The target was the monooxygenase YcnE from Clostridiaceae, and the binder was an antibody Fv. The site was a helical surface bearing both hydrophobic and charged side chains. Every structure and binding effect described here came from computation, not experiment.

Target sequence: MINIIAEGTLPQKNKNAFLELAKPLIEASQKETGNIFYHLHECLDNTEKIAFIECWADQSAIDSHNASKHFTTICPQLNELLSQPLKITLYKTLL

Starting Fv: VH: QVQLQESGPGLVAPSQSLSITCTVSGFSLSEKIVNWVRQPPGKGLEWLGMIDQNGGANYNSALKSRLSISKDNSKSQVFLKMNSLHTDDTARYYCARNEKPSLAYWGQGTTVTVSS VL: DIVLTQSPASLSASVGETVTITCRASGNIGILVAWYQQKQGKSPQLLVYYADNLADGVPSRFSGSGSGTQYSLKINSLQPDDFGSYYCQHIIDERTFGGGTKLEIK

Predicted starting complex, target first:
Amino acid sequence: MINIIAEGTLPQKNKNAFLELAKPLIEASQKETGNIFYHLHECLDNTEKIAFIECWADQSAIDSHNASKHFTTICPQLNELLSQPLKITLYKTLL
Amino acid sequence: QVQLQESGPGLVAPSQSLSITCTVSGFSLSEKIVNWVRQPPGKGLEWLGMIDQNGGANYNSALKSRLSISKDNSKSQVFLKMNSLHTDDTARYYCARNEKPSLAYWGQGTTVTVSS
Amino acid sequence: DIVLTQSPASLSASVGETVTITCRASGNIGILVAWYQQKQGKSPQLLVYYADNLADGVPSRFSGSGSGTQYSLKINSLQPDDFGSYYCQHIIDERTFGGGTKLEIK
């Protein structure tokens, strides 16, 4: 299993737009074969810090997700609302 | 000042390929998404595709097999290529820039006629 | 894929009237709708984004509303400069436009 943490800084003025765009991305991603979970989170200590936290069965599932219509049309638009593009880090499950 | 300008061939024969260039100014292609939209004479608007900040392209599913979108950031140019043209591809072709994903900035468009 | 159905396809109205144009989505698209105006021979211009926010420089006599599957563009106190075509758009996925509404001023 592979976990993904995609972190960004979301200016408050863009928060409503970001959540509305992220909703269909999350809903479609949760229906993909090999998705275990897919959620958007806000940092408790800084409401401008957000993260997508995701878990996928394998790299093939991630590759299919990255090629999907919902990802390729929505993710670039989410990045326009952030101070910088999402920082994406993949983690292999050890325990 | 944000500007987009399309340049195309005007007249193209059926079965040939269409190539259109969108030249942009006032913003960086590494930071913004550019879209292609067409309008057949007397008809509505049709989204063709877009190219993202990293050069990833996304296409209208009905036309995807015939479309290619690319860009050259150093030249501030976005390129649309369409293969296997039909007379139904006669249209005015626009490039337009995203602004929180609405299309706030448009070029003036270029007319392409597909005719023998 | 989302289909947007605009109505009416065309309408004529007098200067000073109020008109409403509707856009119905085949599925729930939330507030992810934009409206454009296209005057004869010109490029489209953004009027409304996120269903109900006016773009910069758009007169306050224009207003958008709706969410889910039903959206409206309202033009109060119609001016001669308002004639042309109006399009709604789903702003993600296939980024589909509605079929358009042609507004003619009497």

Numbering runs sequentially along each chain rather than following an antibody scheme. At the start, the heavy chain lay mainly against the target stretch from K69 to E80, while the light chain reached across to target A17, E20, L21 and P24. Each mutant was built on the running best and compared with it.

## Heavy P101L

Heavy P101L improved predicted affinity. The proline in CDR-H3 had rested against target L21 and Q77. Leucine kept those contacts and also reached target L81, so the gain plausibly came from covering more hydrophobic surface. This mutant became the running best.

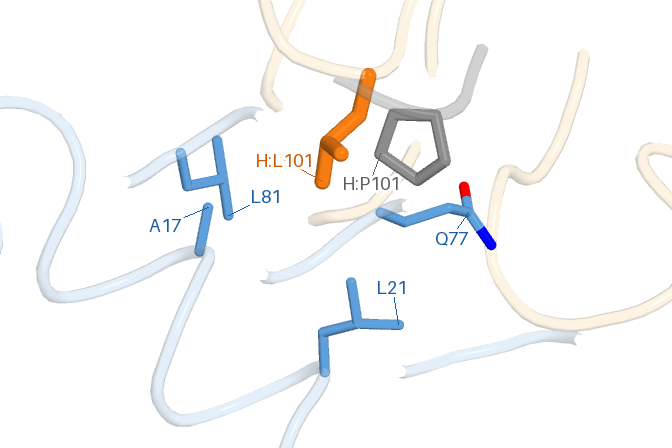
Heavy P101L near target L21, Q77 and L81, with the old side chain gray, the new one orange and target residues blue. Here and below, any dashes link polar atoms that lie close in one sampled model; the text follows the consensus of the predictions, so the two can differ.

## Light L32W

Light L32W made the antibody bind far worse in the model. The CDR-L1 leucine had nestled against target A17, E20 and L21, whereas the tryptophan mutant could not be placed reliably. A bulky indole probably did not fit there, and leucine stayed.

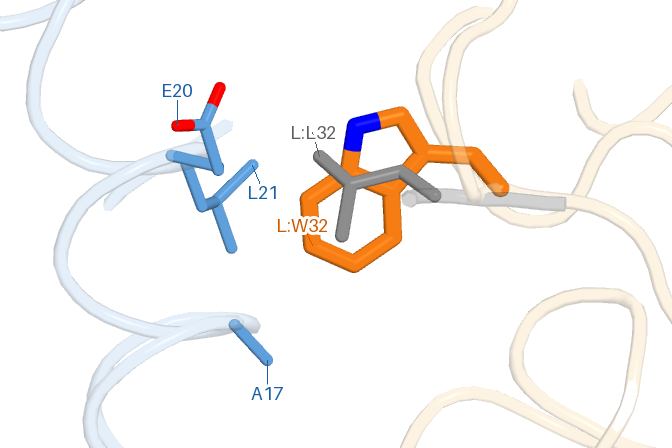
Light L32W with target A17, E20 and L21.

## Heavy D52A + heavy L101S

With heavy D52A + heavy L101S, the predicted interaction was essentially unaffected. Alanine touched target P76 in CDR-H2, as aspartate had. Serine traded leucine's packing for a hydrogen bond to target Q77, which also gained one from the light I91 backbone, while light I31 lost touch with target N16. Polar gains may have offset lost packing, though the two mutations' effects could not be separated. Neither was kept.

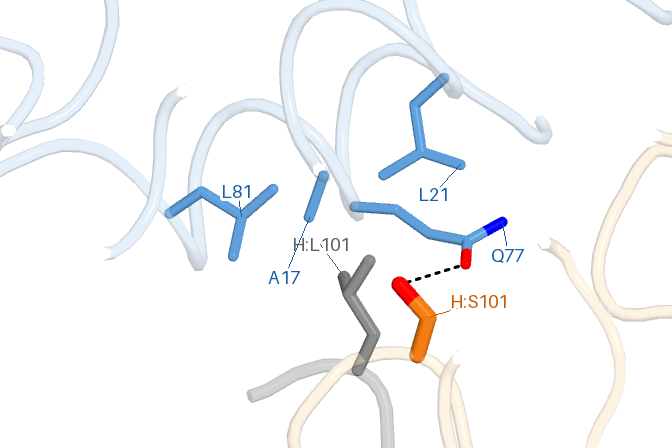
Heavy L101S with target A17, L21, Q77 and L81.

## Light R95F

Introduced into the running best, light R95F roughly preserved predicted binding. The CDR-L3 arginine had hydrogen-bonded to target Q77, and phenylalanine leaned against it instead. Heavy N98 also lost a hydrogen bond to target E80. Aromatic packing apparently served about as well as the polar contacts, but arginine was retained.

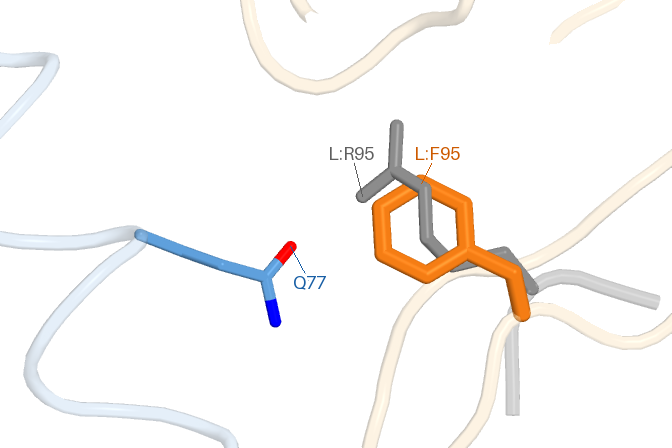
Light R95F beside target Q77.

## Heavy E31S + heavy L101S

Predicted affinity rose with heavy E31S + heavy L101S. Heavy position 31, in CDR-H1, only grazed target E80 before and after, but removing its negative charge may have eased repulsion. Heavy S101 and the light I91 backbone again hydrogen-bonded to target Q77, and heavy N58 engaged target K69. Meanwhile, heavy N98 lost its bond to target E80, and light I31 and L32 lost contact with target N16 and E20, respectively. Neither mutation was tested alone, so the credit belonged to the pair, which was carried forward.

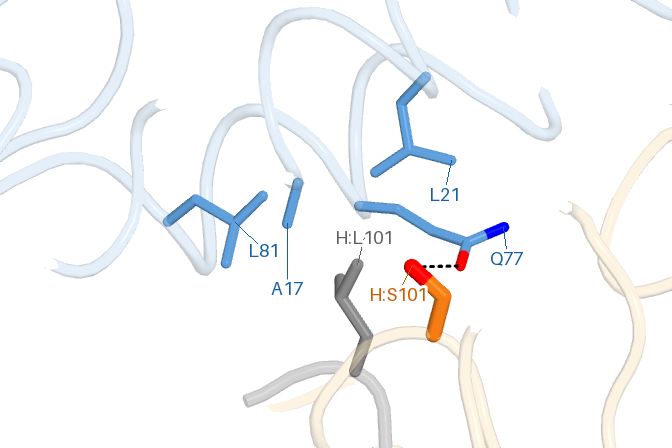
Heavy L101S among target A17, L21, Q77 and L81.

## Light E94L

Light E94L was predicted to make the antibody a weaker binder. The CDR-L3 glutamate had formed a salt bridge with target K69. Leucine still touched the lysine but could not pair with its charge, and heavy N58 and Y59 lost their hydrogen bonds to it too. This suggested that K69 needed an acidic partner, and glutamate stayed.

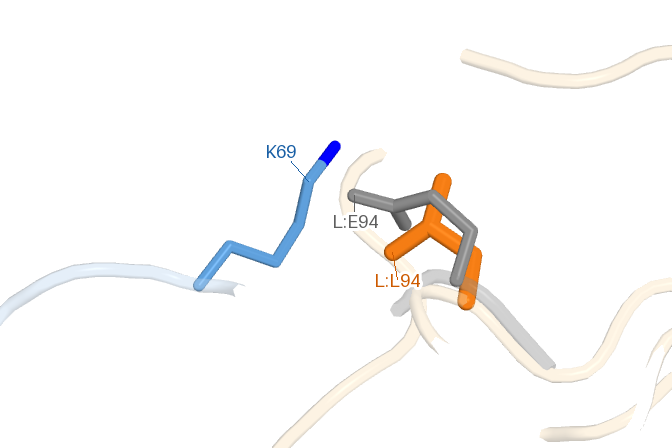
Light E94L beside target K69.

## Heavy D52L

The modelled interaction suffered badly with heavy D52L. Aspartate had sat against target P76, and the leucine mutant yielded no trustworthy complex. Since alanine had been tolerated in a double mutant, extra bulk seemed a likelier cause than lost charge. The mutation was discarded.

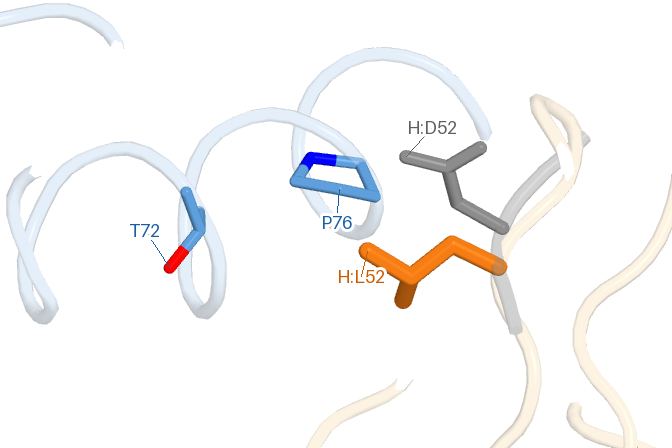
Heavy D52L with target T72 and P76.

## Heavy N98K

Placed in the running best, heavy N98K greatly loosened predicted binding. The CDR-H3 asparagine had only brushed target Q77 and E80. Lysine might have paired with E80, but no dependable binding mode emerged, perhaps because the longer side chain lacked room. Asparagine was kept.

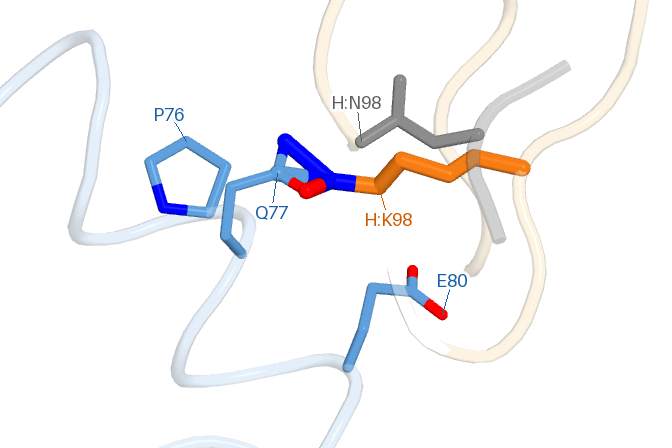
Heavy N98K with target P76, Q77 and E80.

## Light I91P

Computed affinity improved with light I91P. This CDR-L3 position hydrogen-bonded to target Q77 through its backbone both before and after. Elsewhere, heavy N98 regained its bond to target E80 and light L32 its contact with target E20, while light E94 kept its salt bridge to target K69 but lost close packing. Proline restricts the backbone and may have held the loop in a favorable shape. It joined the running best.

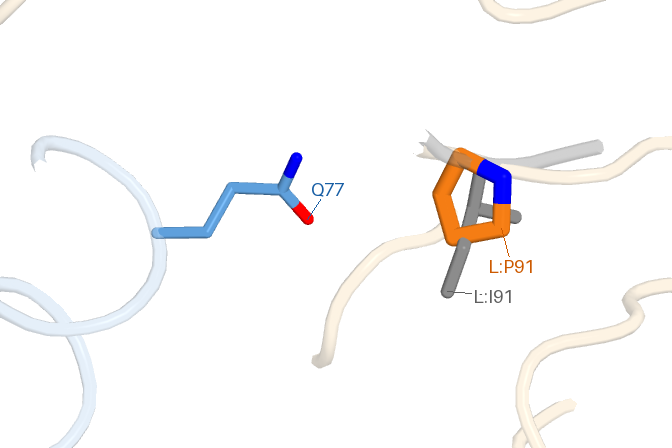
Light I91P beside target Q77.

## Heavy D52Y

Heavy D52Y turned the antibody into a much poorer predicted binder. With tyrosine replacing the aspartate next to target P76, the complex could not be modelled convincingly. Like the leucine result, this pointed to a cramped position, and aspartate remained.

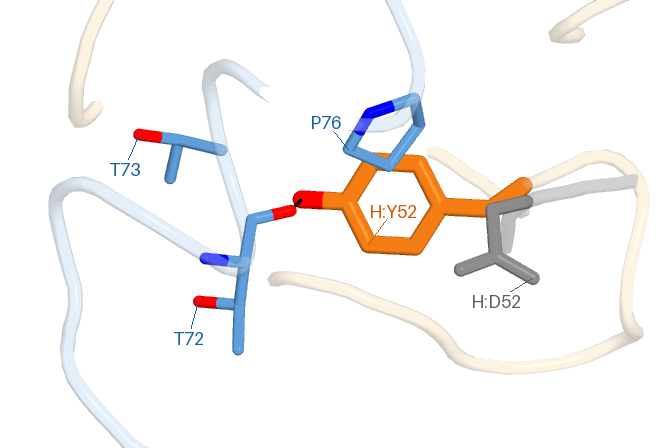
Heavy D52Y with target T72, T73 and P76.

## Heavy N58A

The predicted interaction benefited from heavy N58A. The CDR-H2 asparagine had hydrogen-bonded to target K69 and T72 and touched T73, whereas alanine met only T72. The heavy Y59 backbone also let go of K69. In exchange, light D1, a framework residue, formed a salt bridge with that lysine, and the light I31 backbone bonded to target E20. The smaller side chain may have let the antibody settle into a better position. The mutation was carried forward.

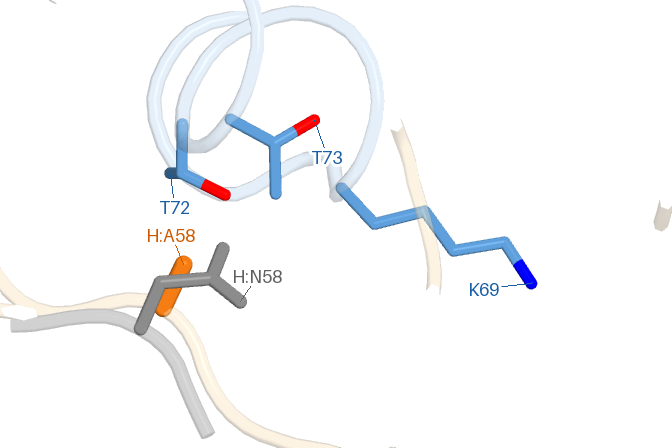
Heavy N58A with target K69, T72 and T73.

## Light L32R

Engineered into the running best, light L32R sharply weakened modelled binding. Arginine formed a salt bridge with target E20, hydrogen-bonded to its backbone and reached target P24. However, leucine's packing against target E20 and L21 disappeared, as did the light I31 backbone bond to E20. The new charge pair apparently could not replace a compact hydrophobic fit, so leucine stayed.

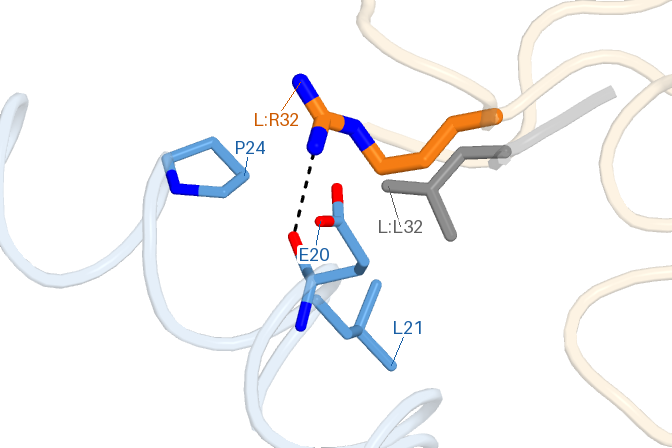
Light L32R with target E20, L21 and P24.

## Light D93K

Predicted affinity was severely compromised by light D93K. The CDR-L3 lysine kept aspartate's backbone hydrogen bond to target T73 and added contacts with target K69 and H70. Light D1 lost its salt bridge to K69, which bonded to the heavy Y59 backbone again. A positive charge so near the target's lysine was probably unfavorable, and the mutant was dropped.

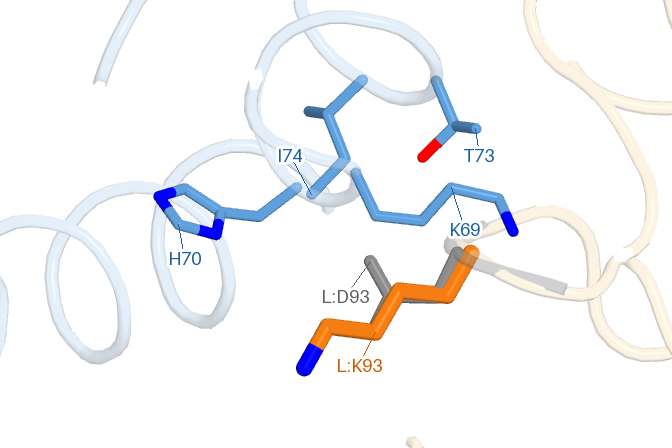
Light D93K with target K69, H70, T73 and I74.

## Heavy I33D

Heavy I33D was expected to make the antibody bind far worse. The CDR-H1 isoleucine had lain across target P76, Q77 and E80, with a backbone hydrogen bond to E80. The aspartate mutant had no credible placement, probably because it removed hydrophobic packing and set a negative charge beside E80. Isoleucine was retained.

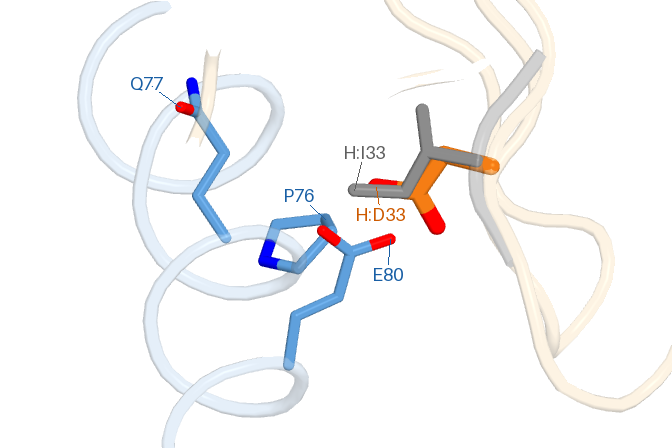
Heavy I33D, laid onto the earlier design's pose, with target P76, Q77 and E80.

## Heavy D52L in a later background

The computed interaction suffered greatly when heavy D52L was tried in the updated running best. This time a complex could be modelled, with leucine touching target P76 as aspartate had. Yet heavy M50 lost contact with P76, light D1 lost its salt bridge to target K69, and light I31 lost its bond to target E20. These scattered losses suggested that the extra bulk had shifted the antibody. It was again discarded.

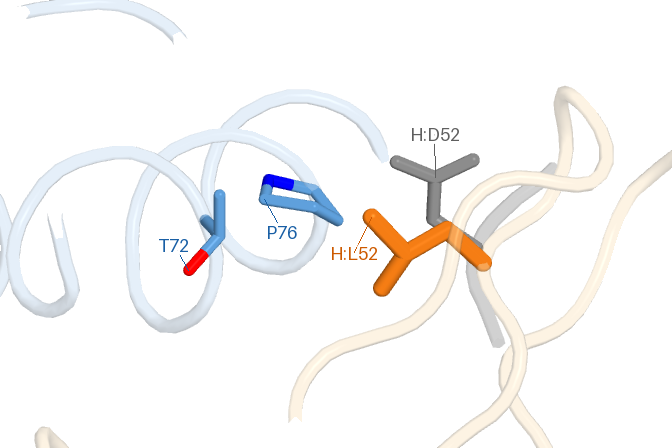
Heavy D52L beside target T72 and P76.

## Light I31V

Built into the running best, light I31V loosened predicted binding. Valine still touched target E20 from CDR-L1, but the backbone hydrogen bond to it was gone. Target K69 also exchanged its salt bridge with light D1 for a bond to the heavy Y59 backbone. Isoleucine's extra carbon may have helped seat the light chain, and it was kept.

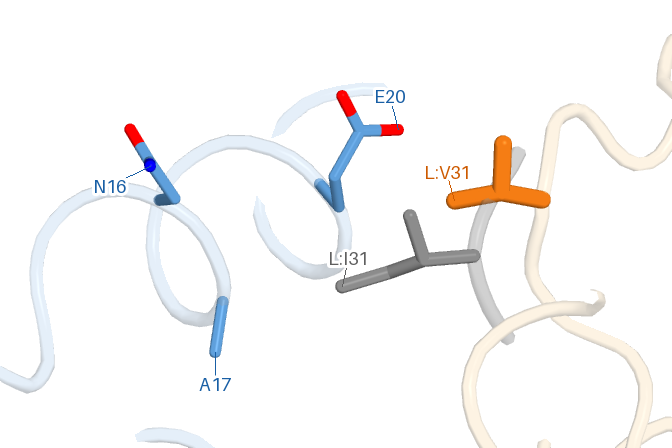
Light I31V with target N16, A17 and E20.

## Heavy N98I + light L32E

Predicted affinity fell steeply with heavy N98I + light L32E, and no reliable complex emerged. Isoleucine could not reproduce asparagine's side-chain hydrogen bonding near target E80, while glutamate replaced a hydrophobic contact with a negative charge beside target E20. Either or both could have been responsible, and neither was kept.

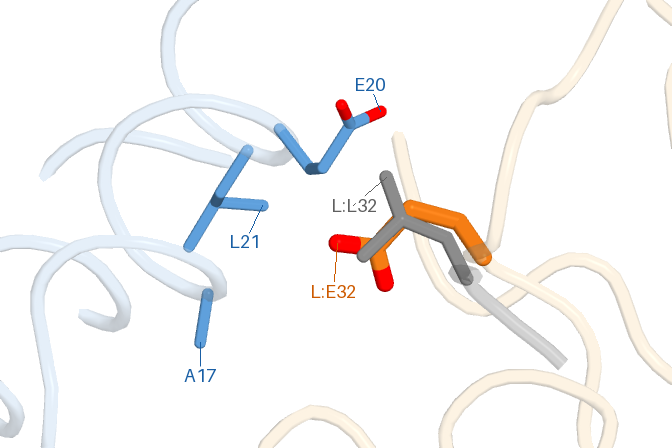
Light L32E with target A17, E20 and L21.

## The best design and what the predictions favored

The best design emerged from the heavy N58A step. Relative to the start, it carried heavy E31S + N58A + P101S (by way of leucine) and light I91P. It was predicted to bind far better than the starting Fv, through a confidently modelled interface.

Final Fv: VH: QVQLQESGPGLVAPSQSLSITCTVSGFSLSSKIVNWVRQPPGKGLEWLGMIDQNGGAAYNSALKSRLSISKDNSKSQVFLKMNSLHTDDTARYYCARNEKSSLAYWGQGTTVTVSS VL: DIVLTQSPASLSASVGETVTITCRASGNIGILVAWYQQKQGKSPQLLVYYADNLADGVPSRFSGSGSGTQYSLKINSLQPDDFGSYYCQHPIDERTFGGGTKLEIK

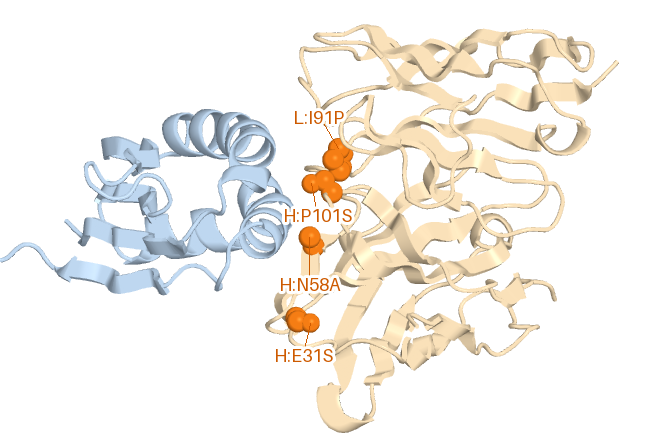
The final complex, with the target pale blue, the binder pale orange and side chains that differ from the start shown as orange spheres.

The predictions favored medium-sized aliphatic side chains at the main packing sites: heavy I33 over target P76, Q77 and E80, and light I31 and L32 against target E20 and L21. Around target K69 they favored acidic residues, with light D1 and E94 forming salt bridges and light D93 nearby. Target Q77 suited hydrogen bonds from heavy S101 and the light P91 backbone, although leucine also served at heavy 101. Target E80 suited a compact polar partner, heavy N98. Near target T72 and P76, small side chains were preferred at heavy 58 and 52.

The changes to avoid were bulk at heavy 52, large or charged residues at light 32, lysine at heavy 98 or light 93, an acid at heavy 33, a shorter side chain at light 31, and loss of the acid at light 94. A new contact, even a salt bridge, did not improve predicted binding when it came at the cost of the surrounding fit.